The site on this target, a DUF3717 domain-containing protein, poses a mixed chemical problem. Its helices and a neighbouring loop set charged side chains beside hydrophobic ones, and a binder has to accommodate both. The binder here is a nanobody, and each variant is made from the best design so far, called the template. All structures and outcomes below are computed by a structural model, and none has been measured.

Target sequence: MSEISIHELEAAINFWRARSPSSGDELVLCKEASALSKPYALMIVQRQHTLSPDRLDGIAKLAWQSYVHLKNSL

Starting nanobody: EVKLVESGGGLVQPGGSLRLSCAASGFTVSSALWGWYRQTPGKQRDLVADIESRGSTDYGDSVKGRFTISRDNTKNTVYLQMNSLKPEDTAVYYCAALRFTDPTRLYWGQGTQVTVSS

The two are predicted to dock like this:
């Protein structure tokens, strides 16, 4: 099982935040970052360093998977 | 400067209700994740409820159906309505705001005690 580190999750959140144009599709990009922020916040609160991908819900899971795909397609 | 101020805690009998408030100052929050967490001595802080900038909410399993988180953006305030309170809900309740800054930061209030006892 590939665990997601807290640093990788933060990087995914920042990836989606950077893709939020000031004049455009900001709502969609806020959705991805916002969905990922929930498991991220809980990890900070409970001092957890890794997260199973199976713990991600629908929108957060899609945001994570898309991030990984786009990051690997450099 | 970011500041979170909780209020509304106290002593209540089982079956009673309380409403917690968390007022934020020092920032205008369009993309923050707001949350209520609770902690009993010797245990980790657990999620009670959160609400994201788009209005989507989540709840801890033990409070689902009894507690409601809401937000008033004009007052920069988040609320937790707690109904059907049980002794197991006794804890210090913390308001938190996750701000999407670089780096992302989580800010905490001082906490407010909720005690549910006969």
């Amino acid at each position: 099982m590939s665990e997601i580190s807290i640093h990788e999750l933060e990087a995914a959140i920042n990836f989606w935040r950077a893709r939020s144009p000031s004049s455009g599709d900001e709502l969609v990009l806020c959705k991805e970052a916002s969905a990922l922020s929930k498991p991220y916040a809980l990890m900070i609160v409970q001092r957890q360093h890794t997260l199973s991908p199976d713990r991600l819900d629908g929108i957060a899971k899609l945001a994570w998977q898309s991030y990984v795909h786009l990051k690997n397609s450099l | 400067e970011v500041k979170l101020v909780e209020s509304g805690g106290g002593l209540v009998q089982p079956g009673g209700s309380l409403r917690l408030s968390c007022a934020a100052s020092g920032f205008t929050v369009s993309s923050a994740l707001w949350g209520w967490y609770r902690q009993t001595p010797g245990k980790q802080r657990d999620l009670v409820a959160d609400i994201e900038s788009r209005g989507s909410t989540d709840y801890g399993d033990s409070v689902k159906g009894r507690f409601t988180i809401s937000r008033d953006n004009t007052k920069n305030t988040v609320y937790l309505q707690m109904n059907s309170l049980k002794p197991e809900d006794t804890a210090v309740y913390y308001c938190a705001a996750l701000r999407f800054t670089d780096p992302t930061r989580l800010y905490w209030g001082q906490g407010t005690q909720v005690t549910v006892s006969s």

Residues are numbered sequentially along each chain, not by an antibody scheme. At the start, the binder's CDR2 faces target K31, S34 and K38, its CDR3 reaches from target I13 and R17 to Y40 and I44, and its framework meets target V45 and Q46.

## Variant 1

L98V+T101H likely makes the nanobody a looser binder than the template. In CDR3, L98 rests on target Y40 and A41, whereas the shorter valine only grazes A41. Binder T101 has no stable partner, and histidine merely brushes target R17 and E26. Poorer packing may be the cost, though the two changes cannot be separated.

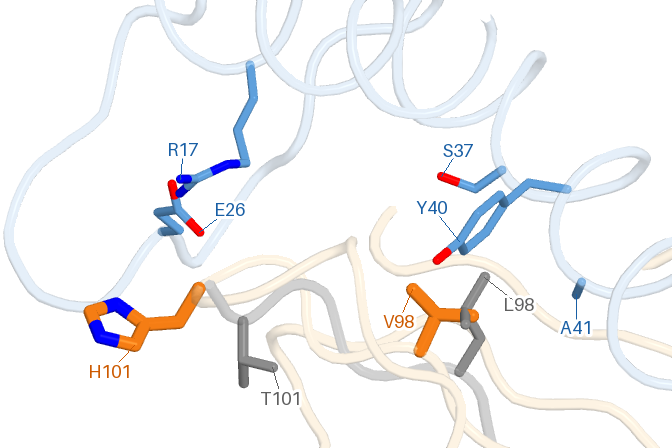
L98V+T101H near target R17, E26, Y40 and A41, with old side chains in gray, new ones in orange and target residues in blue. Each close-up shows one of several predicted models, with close polar atoms joined by dashes; the discussion ignores those that don't recur across predictions.

## Variant 2

Carrying E52D, the binder is predicted to attach more firmly, and the change enters the template. Both acids sit in CDR2 against target S34 and K38, so the contacts do not explain the gain. The shorter aspartate may hold its charge near the lysine with less flexibility to give up.

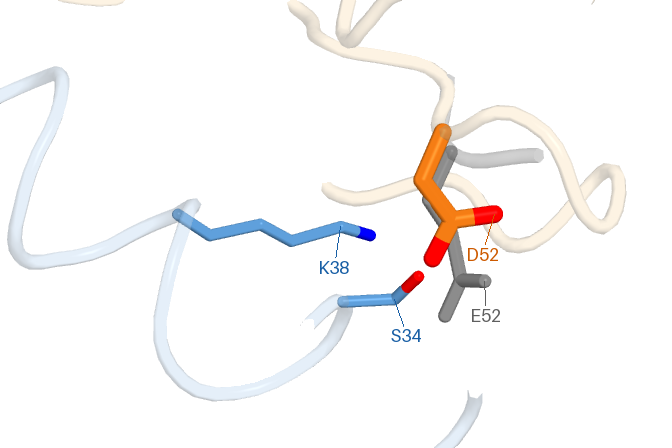
E52D beside target S34 and K38.

## Variant 3

With D58E+L106W, predicted binding is diminished. In CDR2, D58 forms a salt bridge with target K38, a residue the longer glutamate hardly meets. In CDR3, tryptophan trades the leucine's contact with target I44 for A41 and V45. Binder D52 picks up a salt bridge to the lysine, apparently too little to compensate.

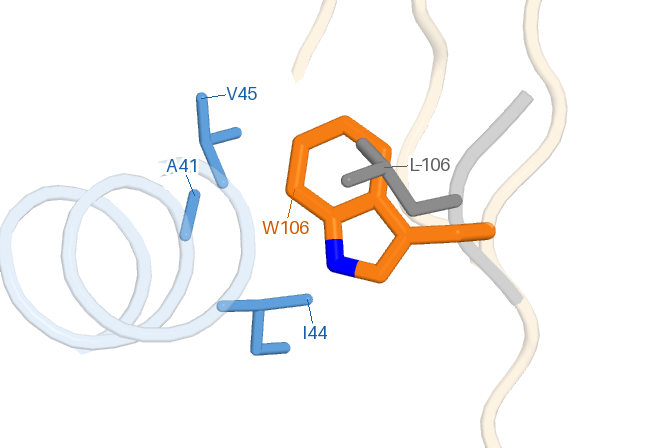
L106W beside target A41, I44 and V45.

## Variant 4

For D50Q, the computed verdict is a large loss. Glutamine at this CDR2 position still lies against target K38 but, being neutral, cannot keep the aspartate's salt bridge. Binder D52 and S56 make new polar contacts with that lysine without rescuing the design, which suggests that the charge is needed at position 50 itself.

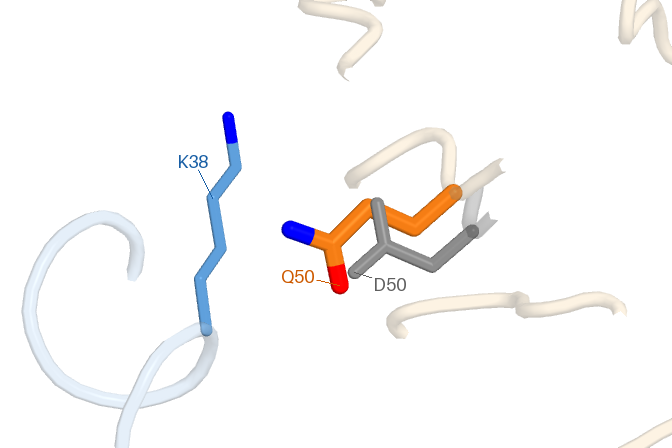
D50Q beside target K38.

## Variant 5

Grafting T104L onto the template improves its modelled grip, and the change is kept. Threonine in this part of CDR3 only skims target Y40. Leucine settles against target E10, I13, R17 and Y40 and adds a backbone hydrogen bond to E10. It probably fills a hydrophobic patch formed partly by the carbon stems of the charged residues. Hydrogen bonds also appear from binder R54 to the target L29 backbone, and from the binder T101 backbone to target R17.

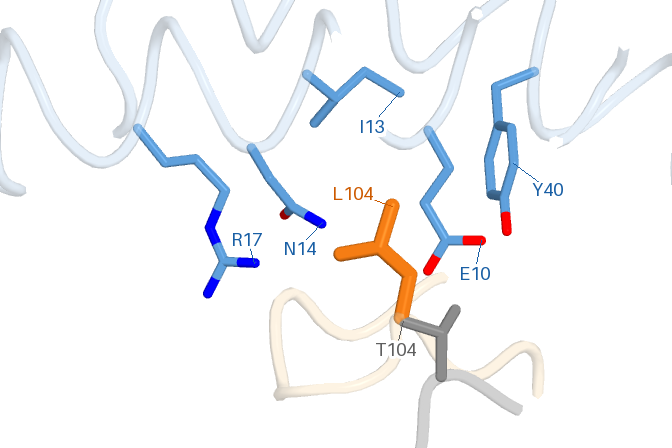
T104L among target E10, I13, R17 and Y40.

## Variant 6

D58W+F100S likely makes a far looser binder. The changes remove the acid that pairs with target K38 and the CDR3 ring that lies on target R17, L29 and S37. The model cannot place this variant reliably, so its contacts are unknown, and either removal could be responsible.

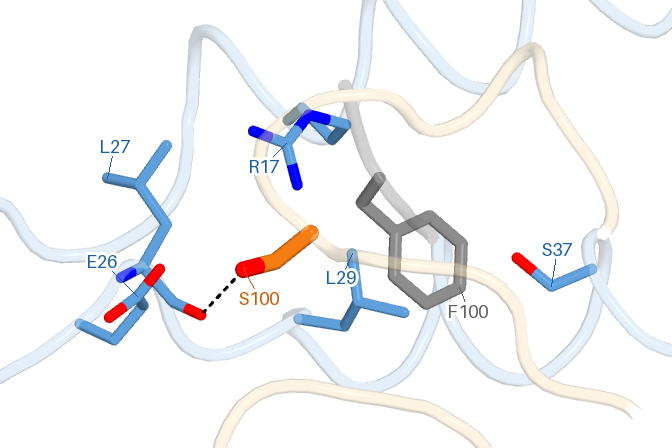
F100S with target R17, L29 and S37.

## Variant 7

Carrying D50K+R54N, the binder is expected to attach much less firmly. In the template, binder D50 pairs with target K38, while R54, also in CDR2, touches target L29, K31 and S34. No dependable arrangement emerges for the variant. Repulsion between the new lysine and target K38 is plausible, as is a cost from asparagine's shorter reach.

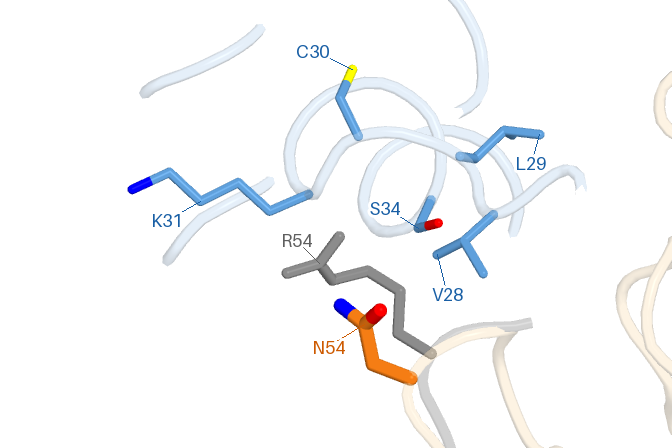
R54N, laid onto the template's pose, near target L29, K31 and S34.

## Variant 8

With S31T, predicted binding is essentially preserved, and the template stays as it is. Serine in CDR1 makes glancing contact with target L27, and threonine, with its extra methyl group, sits more fully against it. That small addition seems to count for little.

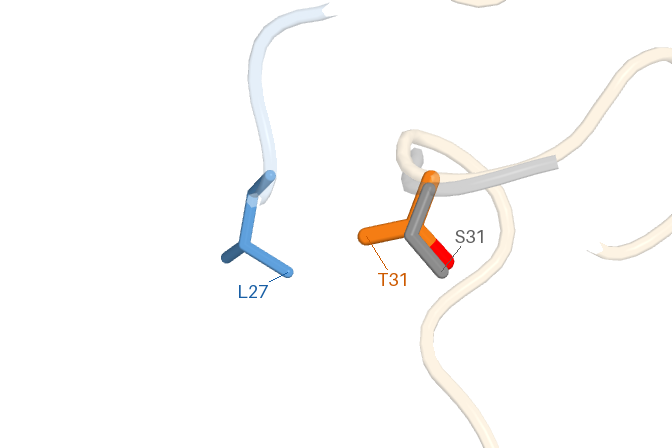
S31T beside target L27.

## Variant 9

For L98F+F100Q, the computed verdict is a heavy loss. Phenylalanine at binder position 98 keeps target Y40 and adds S37. Glutamine at 100 retains the backbone hydrogen bond to target R17 and the contact with L29, but no longer packs against R17 or S37. Binder R54 also loses its hydrogen bond. A ring at 98 appears to be no substitute for one at 100.

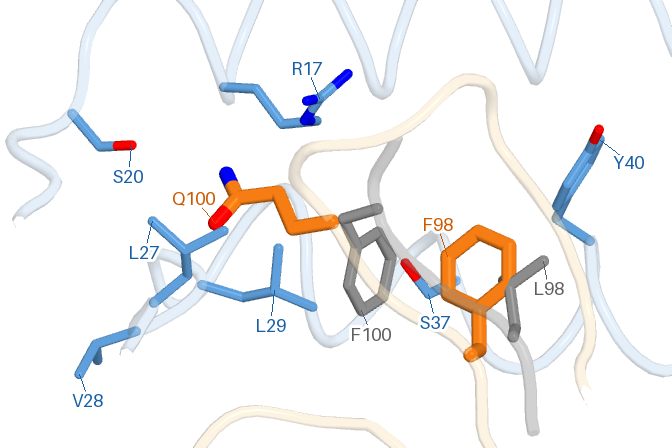
L98F+F100Q among target R17, L29, S37 and Y40.

## Variant 10

Grafting L33I+L98I onto the template loosens its predicted grip. In CDR1, residue 33 shifts from target S37 and K38 to S34, while residue 98 adds target S37 and A41 to Y40. Framework D46 loses its hydrogen bond to target Q46. Isoleucine branches closer to the backbone than leucine and may nudge the binder into a poorer fit despite the added contacts.

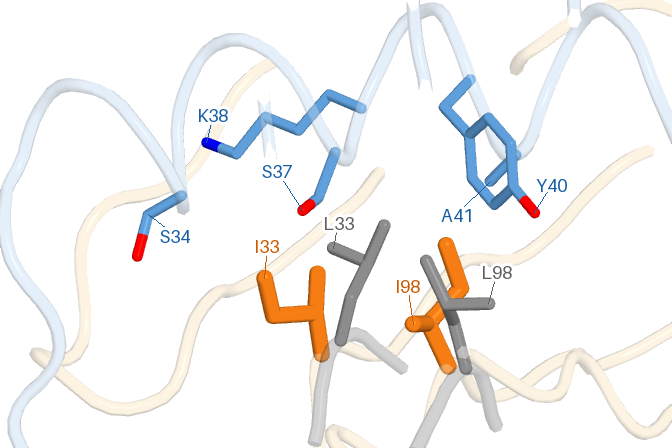
L33I+L98I near target S34, S37, K38, Y40 and A41.

## Variant 11

S31T+W34M likely makes a tighter binder, and both CDR1 changes join the template. Residue 31 only brushes target L27 before and after, and neither tryptophan nor methionine at 34 has a lasting target contact. Since S31T alone is neutral, the comparison points to W34M, by itself or together with T31. The contacts offer no explanation, though an effect on the loop's shape is possible.

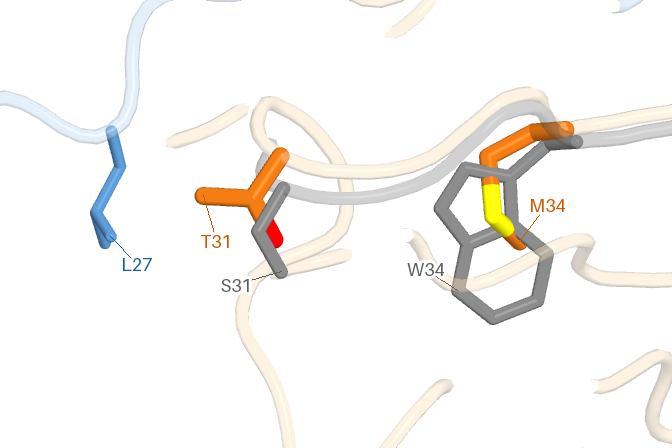
S31T+W34M with target L27.

## Variant 12

Carrying R54G+L104F, the binder is predicted to attach less firmly. Glycine gives up the arginine's hydrogen bond to target L29 and its packing on K31 and S34. Phenylalanine at 104 keeps target I13 and Y40 and reaches E10 and N14, but leaves R17, with which binder F100 and T101 also lose contacts. Either set of losses could account for the result.

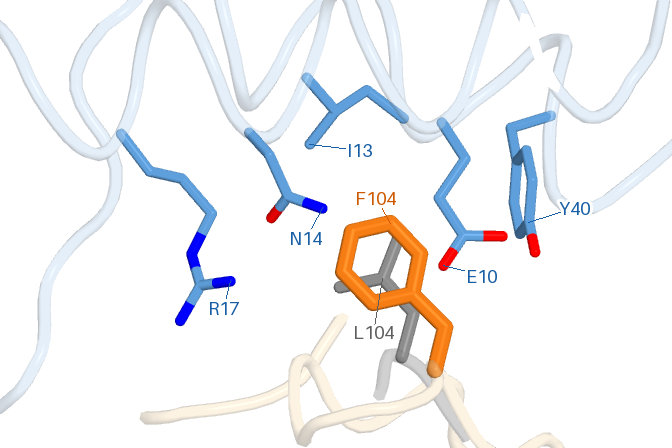
L104F among target E10, I13, N14, R17 and Y40.

## Variant 13

With D52Q, modelled binding is diminished. In this template, binder D52 forms a salt bridge with target K38. Glutamine keeps the packing on target S34 and K38 and adds a hydrogen bond to S34, but the salt bridge disappears, as does that of binder D50. The CDR2 acids seem to work as a group, which a neutral amide disrupts.

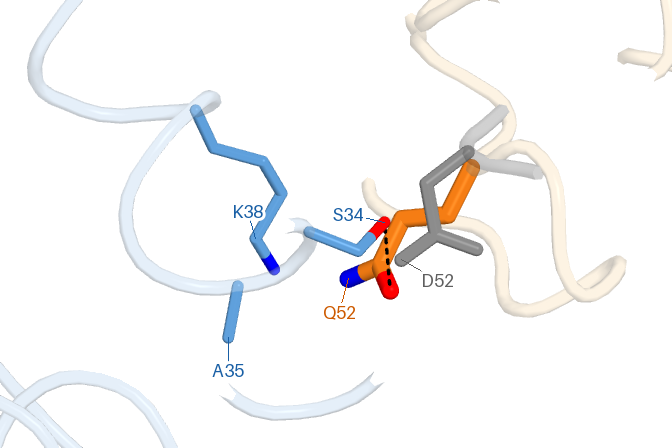
D52Q beside target S34 and K38.

## Variant 14

For L106W alone, the computed verdict is a loss. Leucine touches target I44, while tryptophan spreads over A41, I44 and V45, and binder D52 slips away from target S34. The large ring may disturb how the binder sits, even though it covers more hydrophobic surface. This agrees with variant 3.

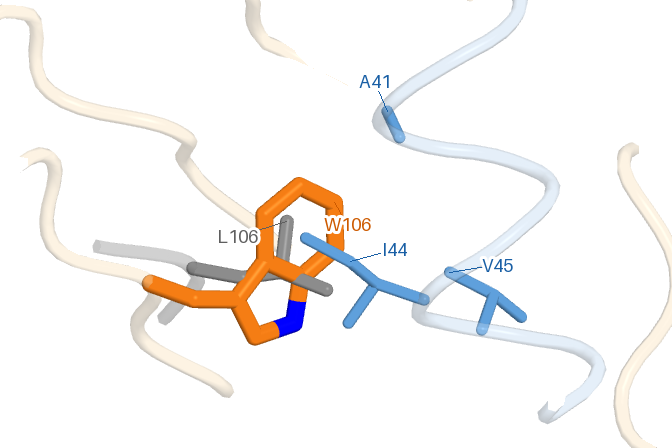
L106W with target A41, I44 and V45.

## Variant 15

Grafting L33D+R54W onto the template greatly loosens its predicted grip. Aspartate replaces the leucine's packing on target S37 and K38 with a hydrogen bond to S37. Tryptophan lies on target C30 and K31 but lacks the arginine's bond to the L29 backbone. Burying a charge and losing that bond may both be costly.

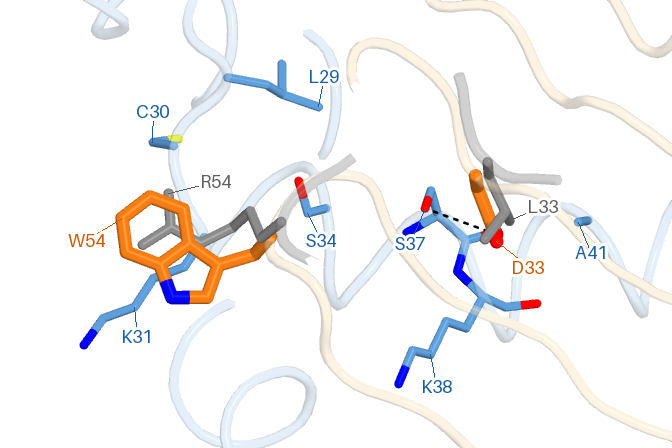
L33D+R54W near target L29, C30, K31, S37 and K38.

## Variant 16

T101W is predicted to be very harmful to binding. The backbone of this CDR3 threonine forms a hydrogen bond with target R17, whereas tryptophan leans on target L27 instead. Binder L104 also comes away from target I13 and R17, suggesting that the bulky ring pulls the loop out of position.

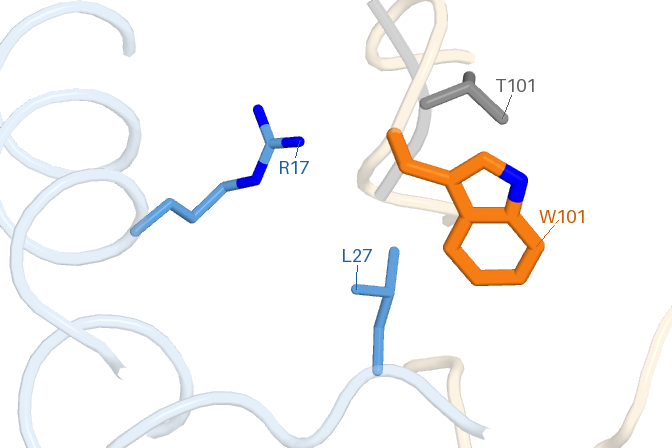
T101W with target R17 and L27.

## Variant 17

D102W likely makes the binder neither tighter nor looser, and it is not adopted. The CDR3 aspartate forms a salt bridge with target R17, while tryptophan rests against N14 and R17. The new packing may roughly repay the lost charge pair.

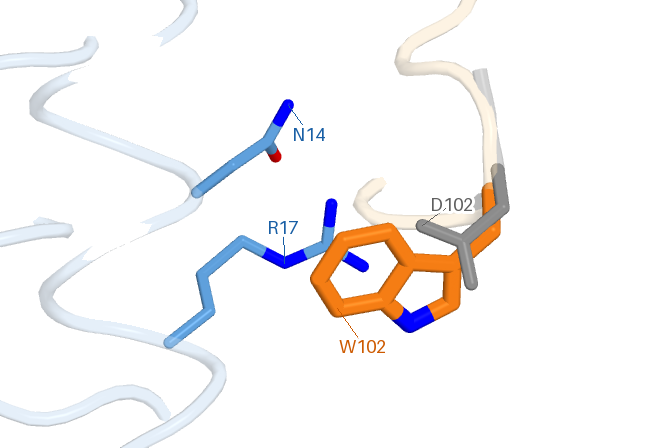
D102W beside target N14 and R17.

## What the target wants

The best design carries S31T+W34M+E52D+T104L. It is predicted to bind far better than the starting nanobody, and its interface is modelled with confidence.

Final sequence: EVKLVESGGGLVQPGGSLRLSCAASGFTVSTALMGWYRQTPGKQRDLVADIDSRGSTDYGDSVKGRFTISRDNTKNTVYLQMNSLKPEDTAVYYCAALRFTDPLRLYWGQGTQVTVSS

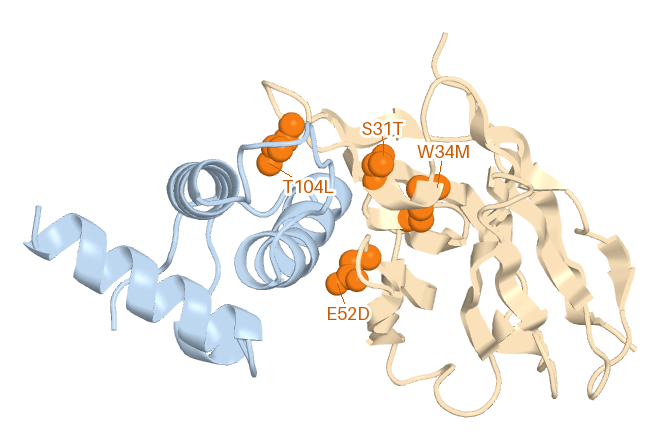
The final complex, with the target in pale blue, the binder in pale orange and the changed side chains as orange spheres.

The predictions favor an acidic cluster around target K38, with aspartates at binder positions 50 and 52 and, less certainly, 58. They also favor leucine at 104 against target I13, R17 and Y40, leucine at 106 against target I44, and threonine at 101 with its backbone bonded to target R17. Methionine at 34, tested only alongside T31, seems to help indirectly.

Binder L33, L98 and F100 supply further hydrophobic packing, and R54 bonds to the target's loop. All four look worth keeping, although each is altered only in paired changes. The framework contacts with target V45 and Q46 remain untested.

The predictions argue against neutralizing the acids at 50 and 52 and against tryptophan at 101 or 106, although 102 tolerates it. On this site they reward well-placed charge and a side chain that fits more than they reward added bulk.